The target is a DUF4911 domain-containing protein from Bacteroidota: MKPPIYKTKEMESKLIIKRYKIPEDLLMDILRILFGNNIKHKIIGIQQVQNSVLLNVNFDLNSIKNREAKENMEGILADYSEYMKGLLGDTVLMLDEDDDETEY

The starting binder is a nanobody, numbered sequentially along its chain: EVQLVESGGGLVQAGESLRLSCAASGSNVSNAPWGWYRQPPGKQREGVAAIITDTVKLYAESVKGRFAISKANAKNTVYLQMNSLRPEDTAVYYCKVILRRRRYWGQGTQVTVSS

The predicted pose of the binder on its target:
Amino acid sequence: MKPPIYKTKEMESKLIIKRYKIPEDLLMDILRILFGNNIKHKIIGIQQVQNSVLLNVNFDLNSIKNREAKENMEGILADYSEYMKGLLGDTVLMLDEDDDETEY
Amino acid sequence: EVQLVESGGGLVQAGESLRLSCAASGSNVSNAPWGWYRQPPGKQREGVAAIITDTVKLYAESVKGRFAISKANAKNTVYLQMNSLRPEDTAVYYCKVILRRRRYWGQGTQVTVSS
């Protein structure tokens, strides 16, 4: 769920850059969403220990396509995180300050 | 409203195979992520396998190489192929689907693996 304070009022052009930590397993699925919607993005780093890619994505929030793509990719990331937590069994998961979603 | 029905459980000996099925009704779930969970006797429910997208599959470490998740979108069904079963795989197995941020669970199917 996104922070509610950023449910912005109507803006003429709302270009935002949002940074994501993308598990390696999901990278191609995320890139397909971005390519398919012509959304600019940049790989800004790799966190090799956590098998994740840091990705900046440029969204135009006035665009319905961009808002839907953002919701879609964020949904995939959330579902991945939920299923990954379940796969760790009854072991206590990492603390909430850890932004690394991959555990294997 | 989505309803999930698991089938394919039973009693088998260690080393044997079973294939579980989970059929969904009530909505088209062909693009939704699916998961299999299990609840061993006296323990909390734990994840076993998930298919997040058509290409992204996740497995618990204890089942990697032995279990395989797959789906048949035309049948609105997900499968769990379980090979080389061990007594510790004994559990009630549940399927789960997430659709539009809602979680739907099946009623479960018992798998018992004897030595």
């Amino acid at each position: 769920m996104k922070p509610p304070i950023y449910k912005t009022k109507e803006m003429e052009s709302k270009l935002i850059i949002k940074r994501y930590k993308i598990p390696e397993d999901l990278l191609m699925d995320i890139l397909r969403i971005l390519f398919g919607n012509n959304i600019k993005h940049k790989i800004i780093g790799i966190q090799q220990v956590q098998n994740s890619v840091l990705l900046n994505v440029n969204f135009d929030l006035n665009s319905i396509k961009n808002r839907e793509a953002k919701e879609n990719m964020e949904g995939i990331l959330a579902d991945y995180s939920e299923y990954m937590k379940g796969l760790l069994g009854d072991t206590v998961l990492m603390l909430d300050e850890d932004d690394d979603e991959t555990e294997y | 409203e989505v309803q999930l029905v698991e089938s394919g459980g039973g009693l088998v000996q260690a080393g044997e195979s079973l294939r579980l099925s989970c059929a969904a009704s009530g909505s088209n779930v062909s693009n939704a992520p699916w998961g299999w969970y299990r609840q061993p006797p006296g323990k909390q429910r734990e994840g076993v396998a998930a298919i997040i997208t058509d290409t992204v599959k996740l497995y618990a470490e204890s089942v990697k190489g032995r279990f395989a998740i797959s789906k048949a979108n035309a049948k609105n069904t997900v499968y769990l192929q379980m090979n080389s079963l061990r007594p510790e795989d004994t559990a009630v197995y549940y399927c789960k689907v997430i659709l539009r941020r809602r979680r739907y669970w099946g009623q479960g199917t018992q798998v018992t693996v004897s030595s």

All structures and binding effects here are computed, not measured.

What would you expect from V56A? The binder's V56, in CDR2, rests against the target's D25, L26 and Y80. Expect stronger binding, probably. Alanine only grazes D25, L26 and D29, so the gain may come from removing a branched side chain that crowds the target helix. This becomes the best design so far.

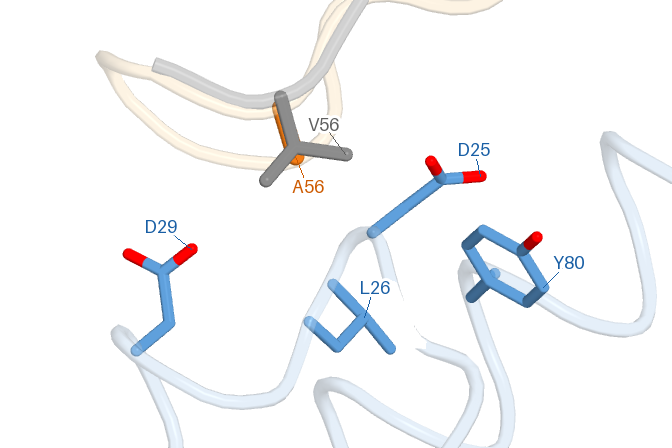
V56A beside target D25, L26, D29 and Y80, with the old side chain gray, the new one orange and target residues blue. In every panel, a dashed line is a polar contact in that particular model; the text counts only contacts that most of the models share.

How does I98E change binding, given that this CDR3 isoleucine leans on the target's Y83? It sharply erodes predicted binding. The glutamate lands near the target's E82, where the negative charges likely repel. Binder Y37 also loses its packing on Y83, and K96 its backbone hydrogen bond there, although L58 now reaches the ring. I98 stays.

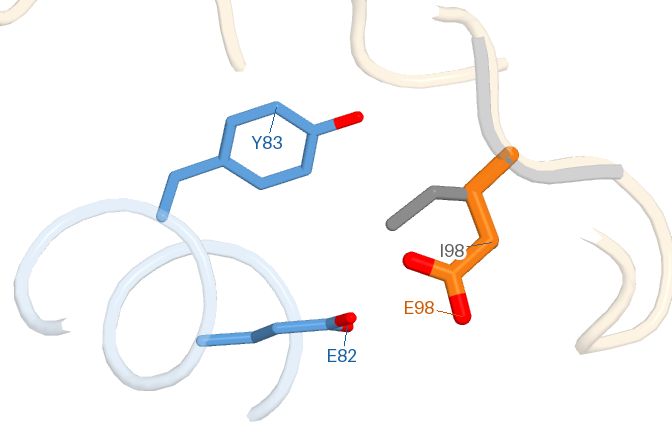
I98E with target E82 and Y83, the old binder laid onto the new pose.

What is the effect of A50S, at a CDR2 alanine that also touches target Y83? Predicted affinity decreases. Serine keeps the contact, and binder I98 picks up one with E82, so the contacts alone don't explain the drop. A hydroxyl may be costly to bury against an aromatic ring. Alanine stays.

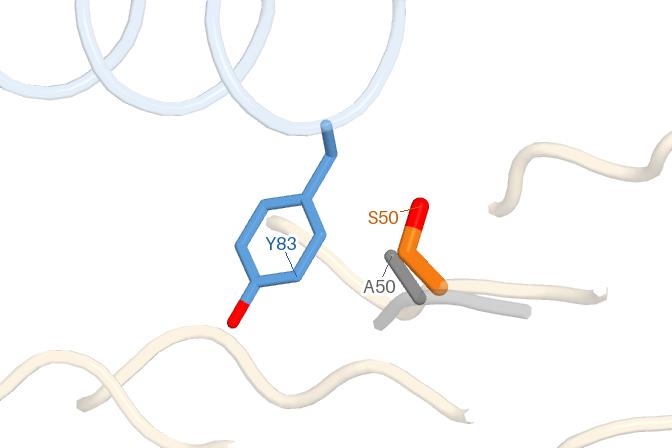
A50S next to target Y83.

Is L58G worth synthesizing for tighter binding? This CDR2 leucine nestles among the target's Y80, M84 and L87. No, it probably binds far worse, and the variant has no reliable modelled placement on the target. Glycine has no side chain to cover that hydrophobic patch, and it may loosen the binder's backbone too.

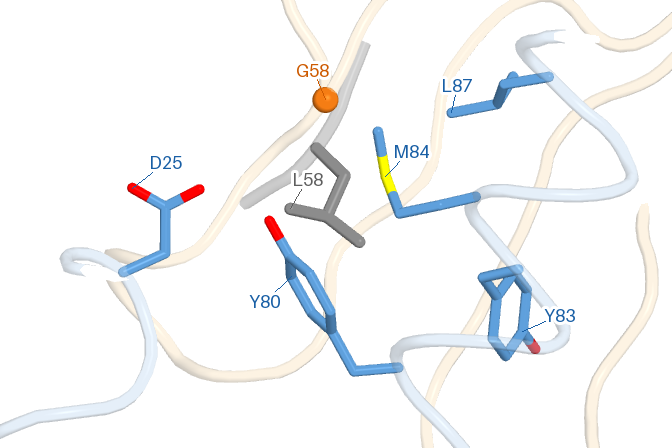
L58G among target D25, Y80, Y83, M84 and L87.

What happens to affinity with G35I+A50F+T55N? In CDR1, G35 makes a backbone hydrogen bond to target Y83, while A50 touches that ring and T55, in CDR2, hydrogen-bonds to target D29. Predicted affinity falls steeply, and the binding geometry becomes uncertain. Enlarging both residues beside Y83 plausibly leaves the ring no room, though the mutations can't be judged separately. None is kept.

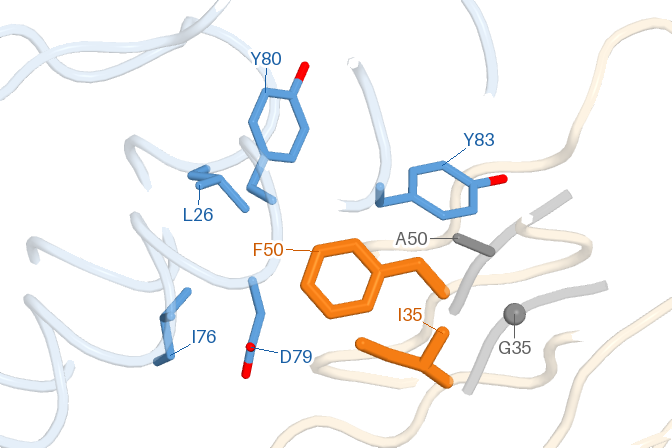
A50F and G35I near target L26, I76, D79, Y80 and Y83.

What would you expect from T55S+R101K+R102G? T55 bonds to the target's D29, and neither CDR3 arginine has a lasting hold on the target. Expect much weaker binding, likely. Serine preserves the hydrogen bond, the new CDR3 residues make no stable contacts, and binder I98 gains a contact with E82. None of this accounts for the loss, and the variant is set aside.

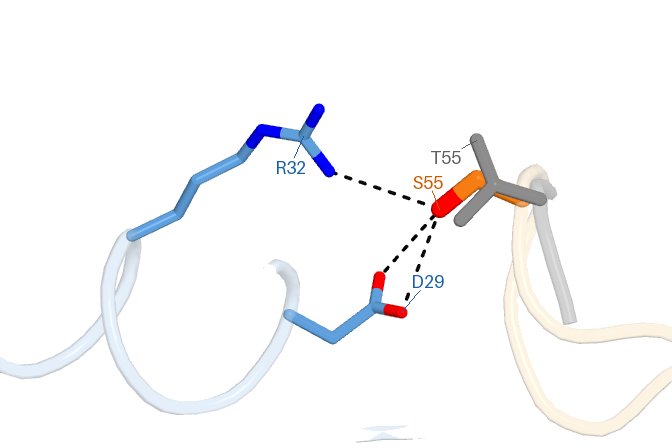
T55S with target D29 and R32.

How does P33V+T53V change binding? P33, in CDR1, lies against target D79 and Y83 and hydrogen-bonds to Y83 through the backbone, while T53, in CDR2, touches and hydrogen-bonds to target D29. The pair badly erodes predicted binding, leaving no trustworthy docked arrangement. Valine resembles threonine in shape but lacks the hydroxyl to engage D29, and losing proline may relax CDR1. Either could be responsible, and both original residues stay.

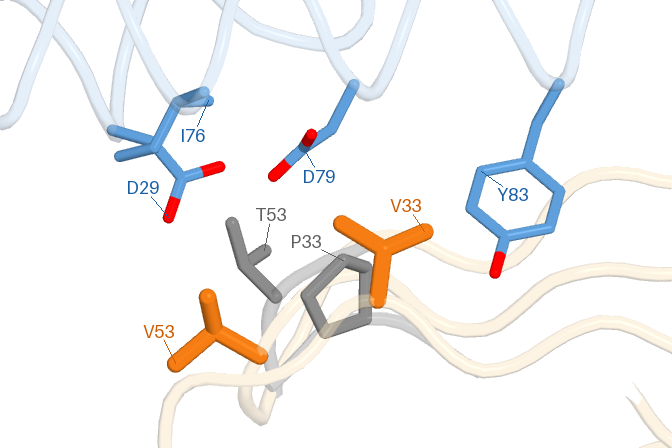
P33V and T53V laid onto the earlier design's pose, with target D29, I76, D79 and Y83.

What is the effect of G35L+A56L+Y59L? G35 bonds to target Y83 through the backbone, A56 grazes D25, L26 and D29, and Y59, in CDR2, just brushes L87. Predicted affinity decreases greatly, and where the binder would sit is unclear. Leucine may overfill the spaces at binder positions 35 and 56, but no single mutation can be blamed. The V56A design remains the best so far.

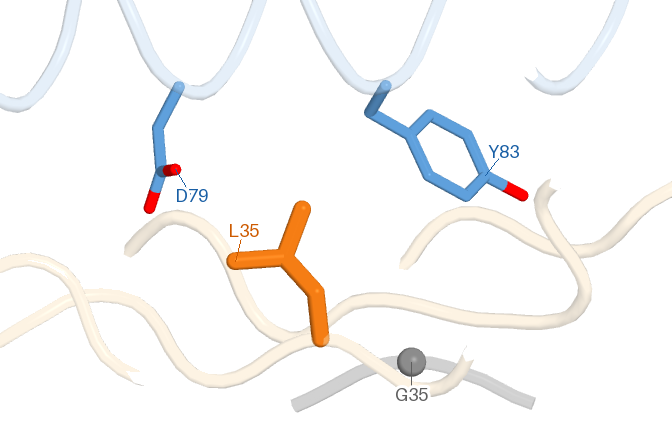
G35L beside target D79 and Y83.

Is Y59F+I98T worth making? Y59 is at the fringe of the target's L87, and I98 rests on Y83. Yes, likely worth it, as predicted binding improves. F59 still only brushes L87. T98 keeps the packing on Y83 and adds hydrogen bonds to E82 and Y83, including a backbone bond to the latter, while binder K96 gives up its own. A small, uncharged hydroxyl seems to suit this meeting of acid and aromatic ring. Both mutations join the best design so far.

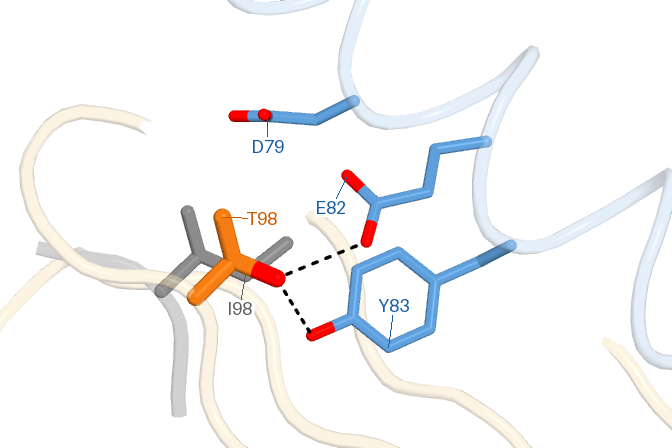
I98T with target D79, E82 and Y83.

What happens to affinity with F59Y, which reverses the change at the residue brushing target L87? Predicted affinity holds steady. Tyrosine makes the same glancing contact, so its hydroxyl seems unimportant, which points to I98T as the source of the previous gain. F59 is retained.

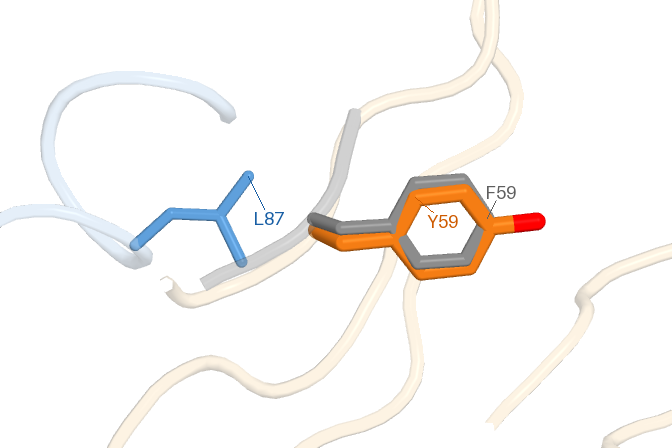
F59Y near target L87.

What would you expect from P33F+G35L+R103K? P33 sits against target D79 and Y83, G35 now only skims Y83, and R103, in CDR3, forms a salt bridge with E82. Expect far weaker binding, with no dependable model of the complex. Lysine preserves the positive charge, so the added bulk around Y83 is the likelier culprit, though it isn't tested alone. All three are dropped.

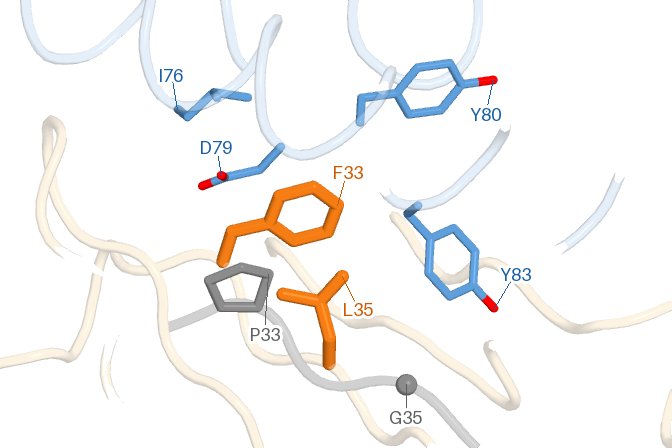
P33F and G35L with target I76, D79, Y80 and Y83.

How does T55S+A56V+T98I change binding? T55 bonds to target D29, A56 lightly touches the same helix, and T98 hydrogen-bonds to E82 and Y83. The combination erodes predicted binding. S55 keeps its bond, V56 again presses on D25, L26 and Y80, and I98 packs against D79, E82 and Y83 without threonine's hydrogen bonds. Binder G35 and K96 regain backbone bonds to Y83, while I52 loses touch with D79. Undoing two earlier gains probably contributes, and the variant is discarded.

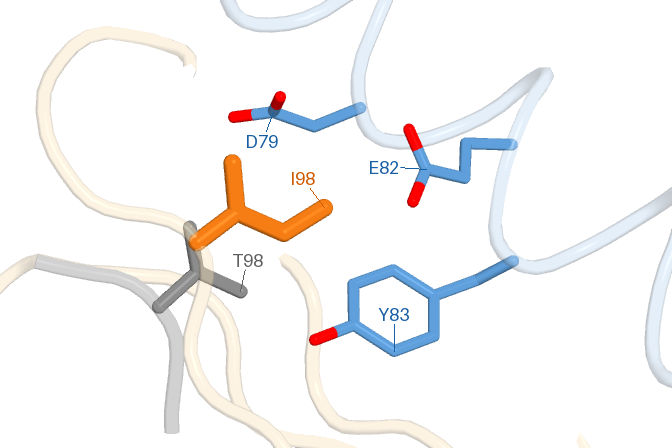
T98I against target D79, E82 and Y83.

What is the effect of R101Q, at a CDR3 arginine with no persistent target contact? There is no discernible effect on predicted affinity. Glutamine finds no regular partner either, suggesting that this charge matters little. R101 stays.

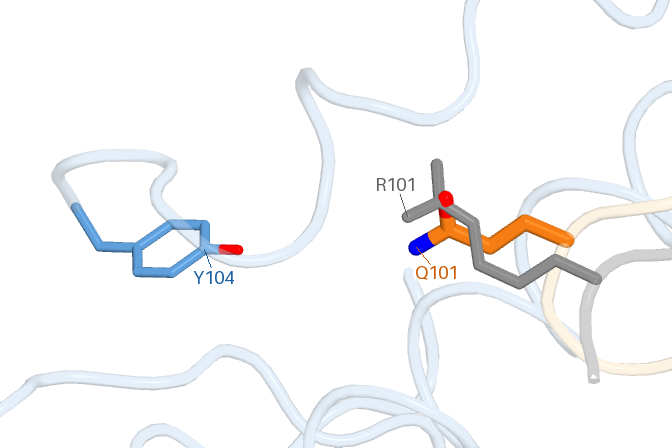
R101Q shown with the target's Y104.

Is P33Y+F59K+R103K worth synthesizing? P33 contacts target D79 and Y83, F59 brushes L87, and R103 pairs with E82. No, it probably binds much worse, and its position on the target can't be pinned down. Every variant replacing P33 has fared this way, which hints that the compact proline matters, but each carries other mutations too. The best design so far is unchanged.

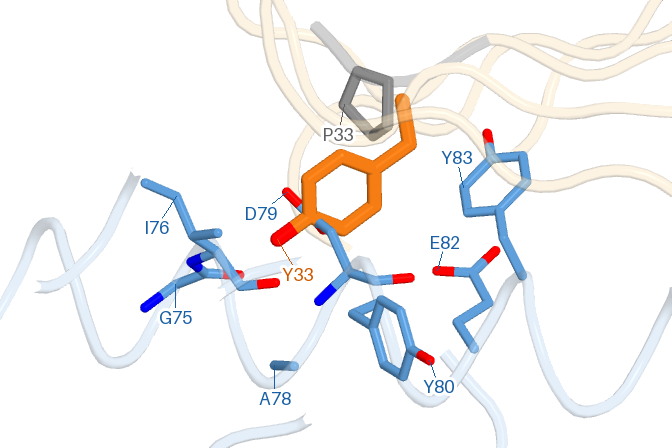
P33Y laid onto the earlier design's pose, with target G75, I76, A78, D79, Y80, E82 and Y83.

What happens to affinity when R103H alone replaces the arginine paired with target E82? Predicted affinity holds steady. Histidine hydrogen-bonds to E82 in place of the salt bridge, so a polar partner appears to be enough here. Arginine is kept.

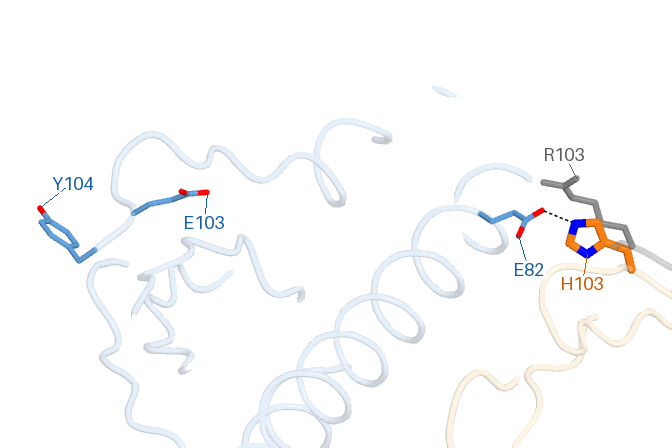
R103H with the target's E82, E103 and Y104.

What would you expect from T55R+R101K+R102G? T55 hydrogen-bonds to target D29, while the two arginines have no regular partners. Expect stronger binding, probably. R55 gives up that bond and lies against target M28, despite coming close to the positive R32, and K101 and G102 remain unengaged. Arginine's long hydrocarbon stem may suit the methionine. The same CDR3 pair did poorly with T55S, which points toward R55, but that design also differed at positions 59 and 98. All three mutations enter the best design so far.

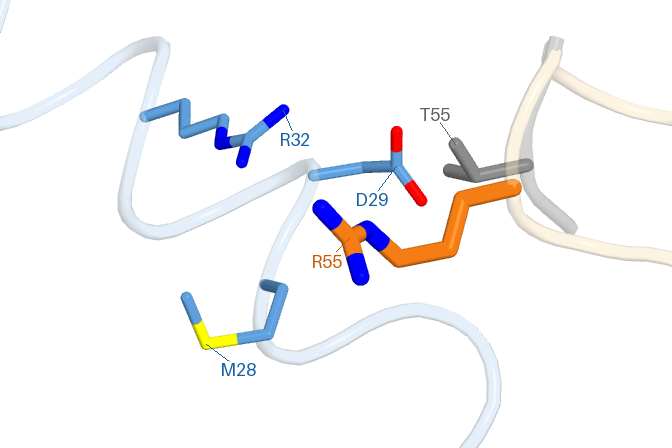
T55R among target M28, D29 and R32.

How does R55K+T98S+R103D change binding? R55 rests on target M28 near R32, T98 bonds to E82 and Y83, and R103 pairs with E82. It heavily erodes predicted binding. K55 loses the M28 contact but stays near R32's like charge. S98 still touches and bonds to Y83 but lets go of E82, as does D103, and binder L58 loses a contact with D25. Abandoning E82 and M28 together may explain the drop, so none of these is kept.

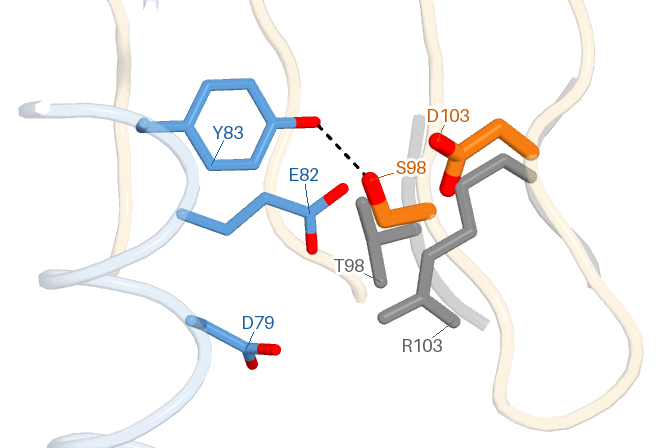
T98S and R103D with target D79, E82 and Y83.

What is the effect of W34M, at a CDR1 tryptophan that only skims target Y83? Predicted affinity shows no discernible change. Methionine skims it too, suggesting that this side chain adds little to the interface. Tryptophan stays.

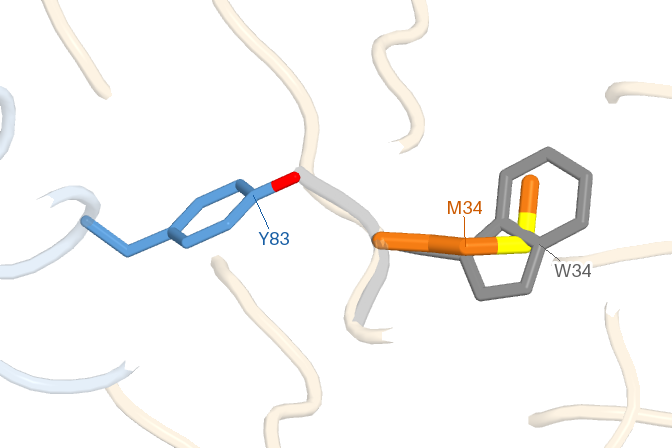
W34M near target Y83.

The best design overall carries T55R+V56A+Y59F+I98T+R101K+R102G. It has a confidently modelled interface and is predicted to bind far better than the starting nanobody: EVQLVESGGGLVQAGESLRLSCAASGSNVSNAPWGWYRQPPGKQREGVAAIITDRAKLFAESVKGRFAISKANAKNTVYLQMNSLRPEDTAVYYCKVTLRKGRYWGQGTQVTVSS

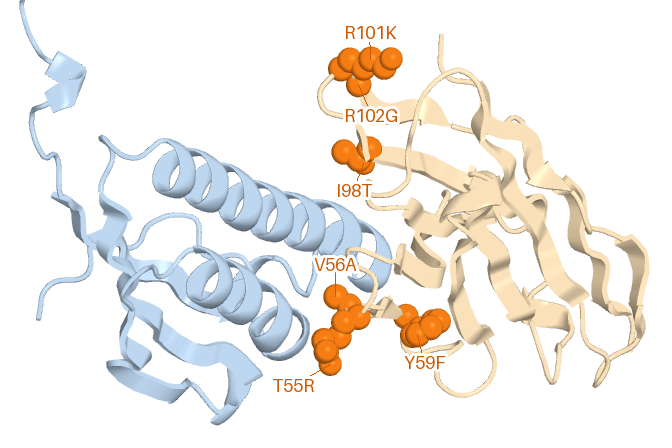
The final complex, with the target pale blue, the binder pale orange and side chains that differ from the start as orange spheres.

The predictions favor a binder built around the target's helical Y83, which is enclosed by binder P33, Y37, A50, I52, K96 and T98. They favor alanine over serine at 50, and keeping P33 and G35, although replacements for those two appear only in combinations. Binder L58 supplies the hydrophobic bulk for target Y80, M84 and L87, while the framework's G47 bonds backbone to backbone with target G86.

The target's E82 appears to want positive or hydrogen-bonding partners: lysine at 96, threonine at 98, and arginine or histidine at 103. On the other helix, the favored arrangement has binder T53 bonding to D29, a small alanine at 56 and, less certainly, arginine at 55 reaching M28. The modelled results argue against placing an acid next to E82, crowding Y83 or stripping away the side chain of L58.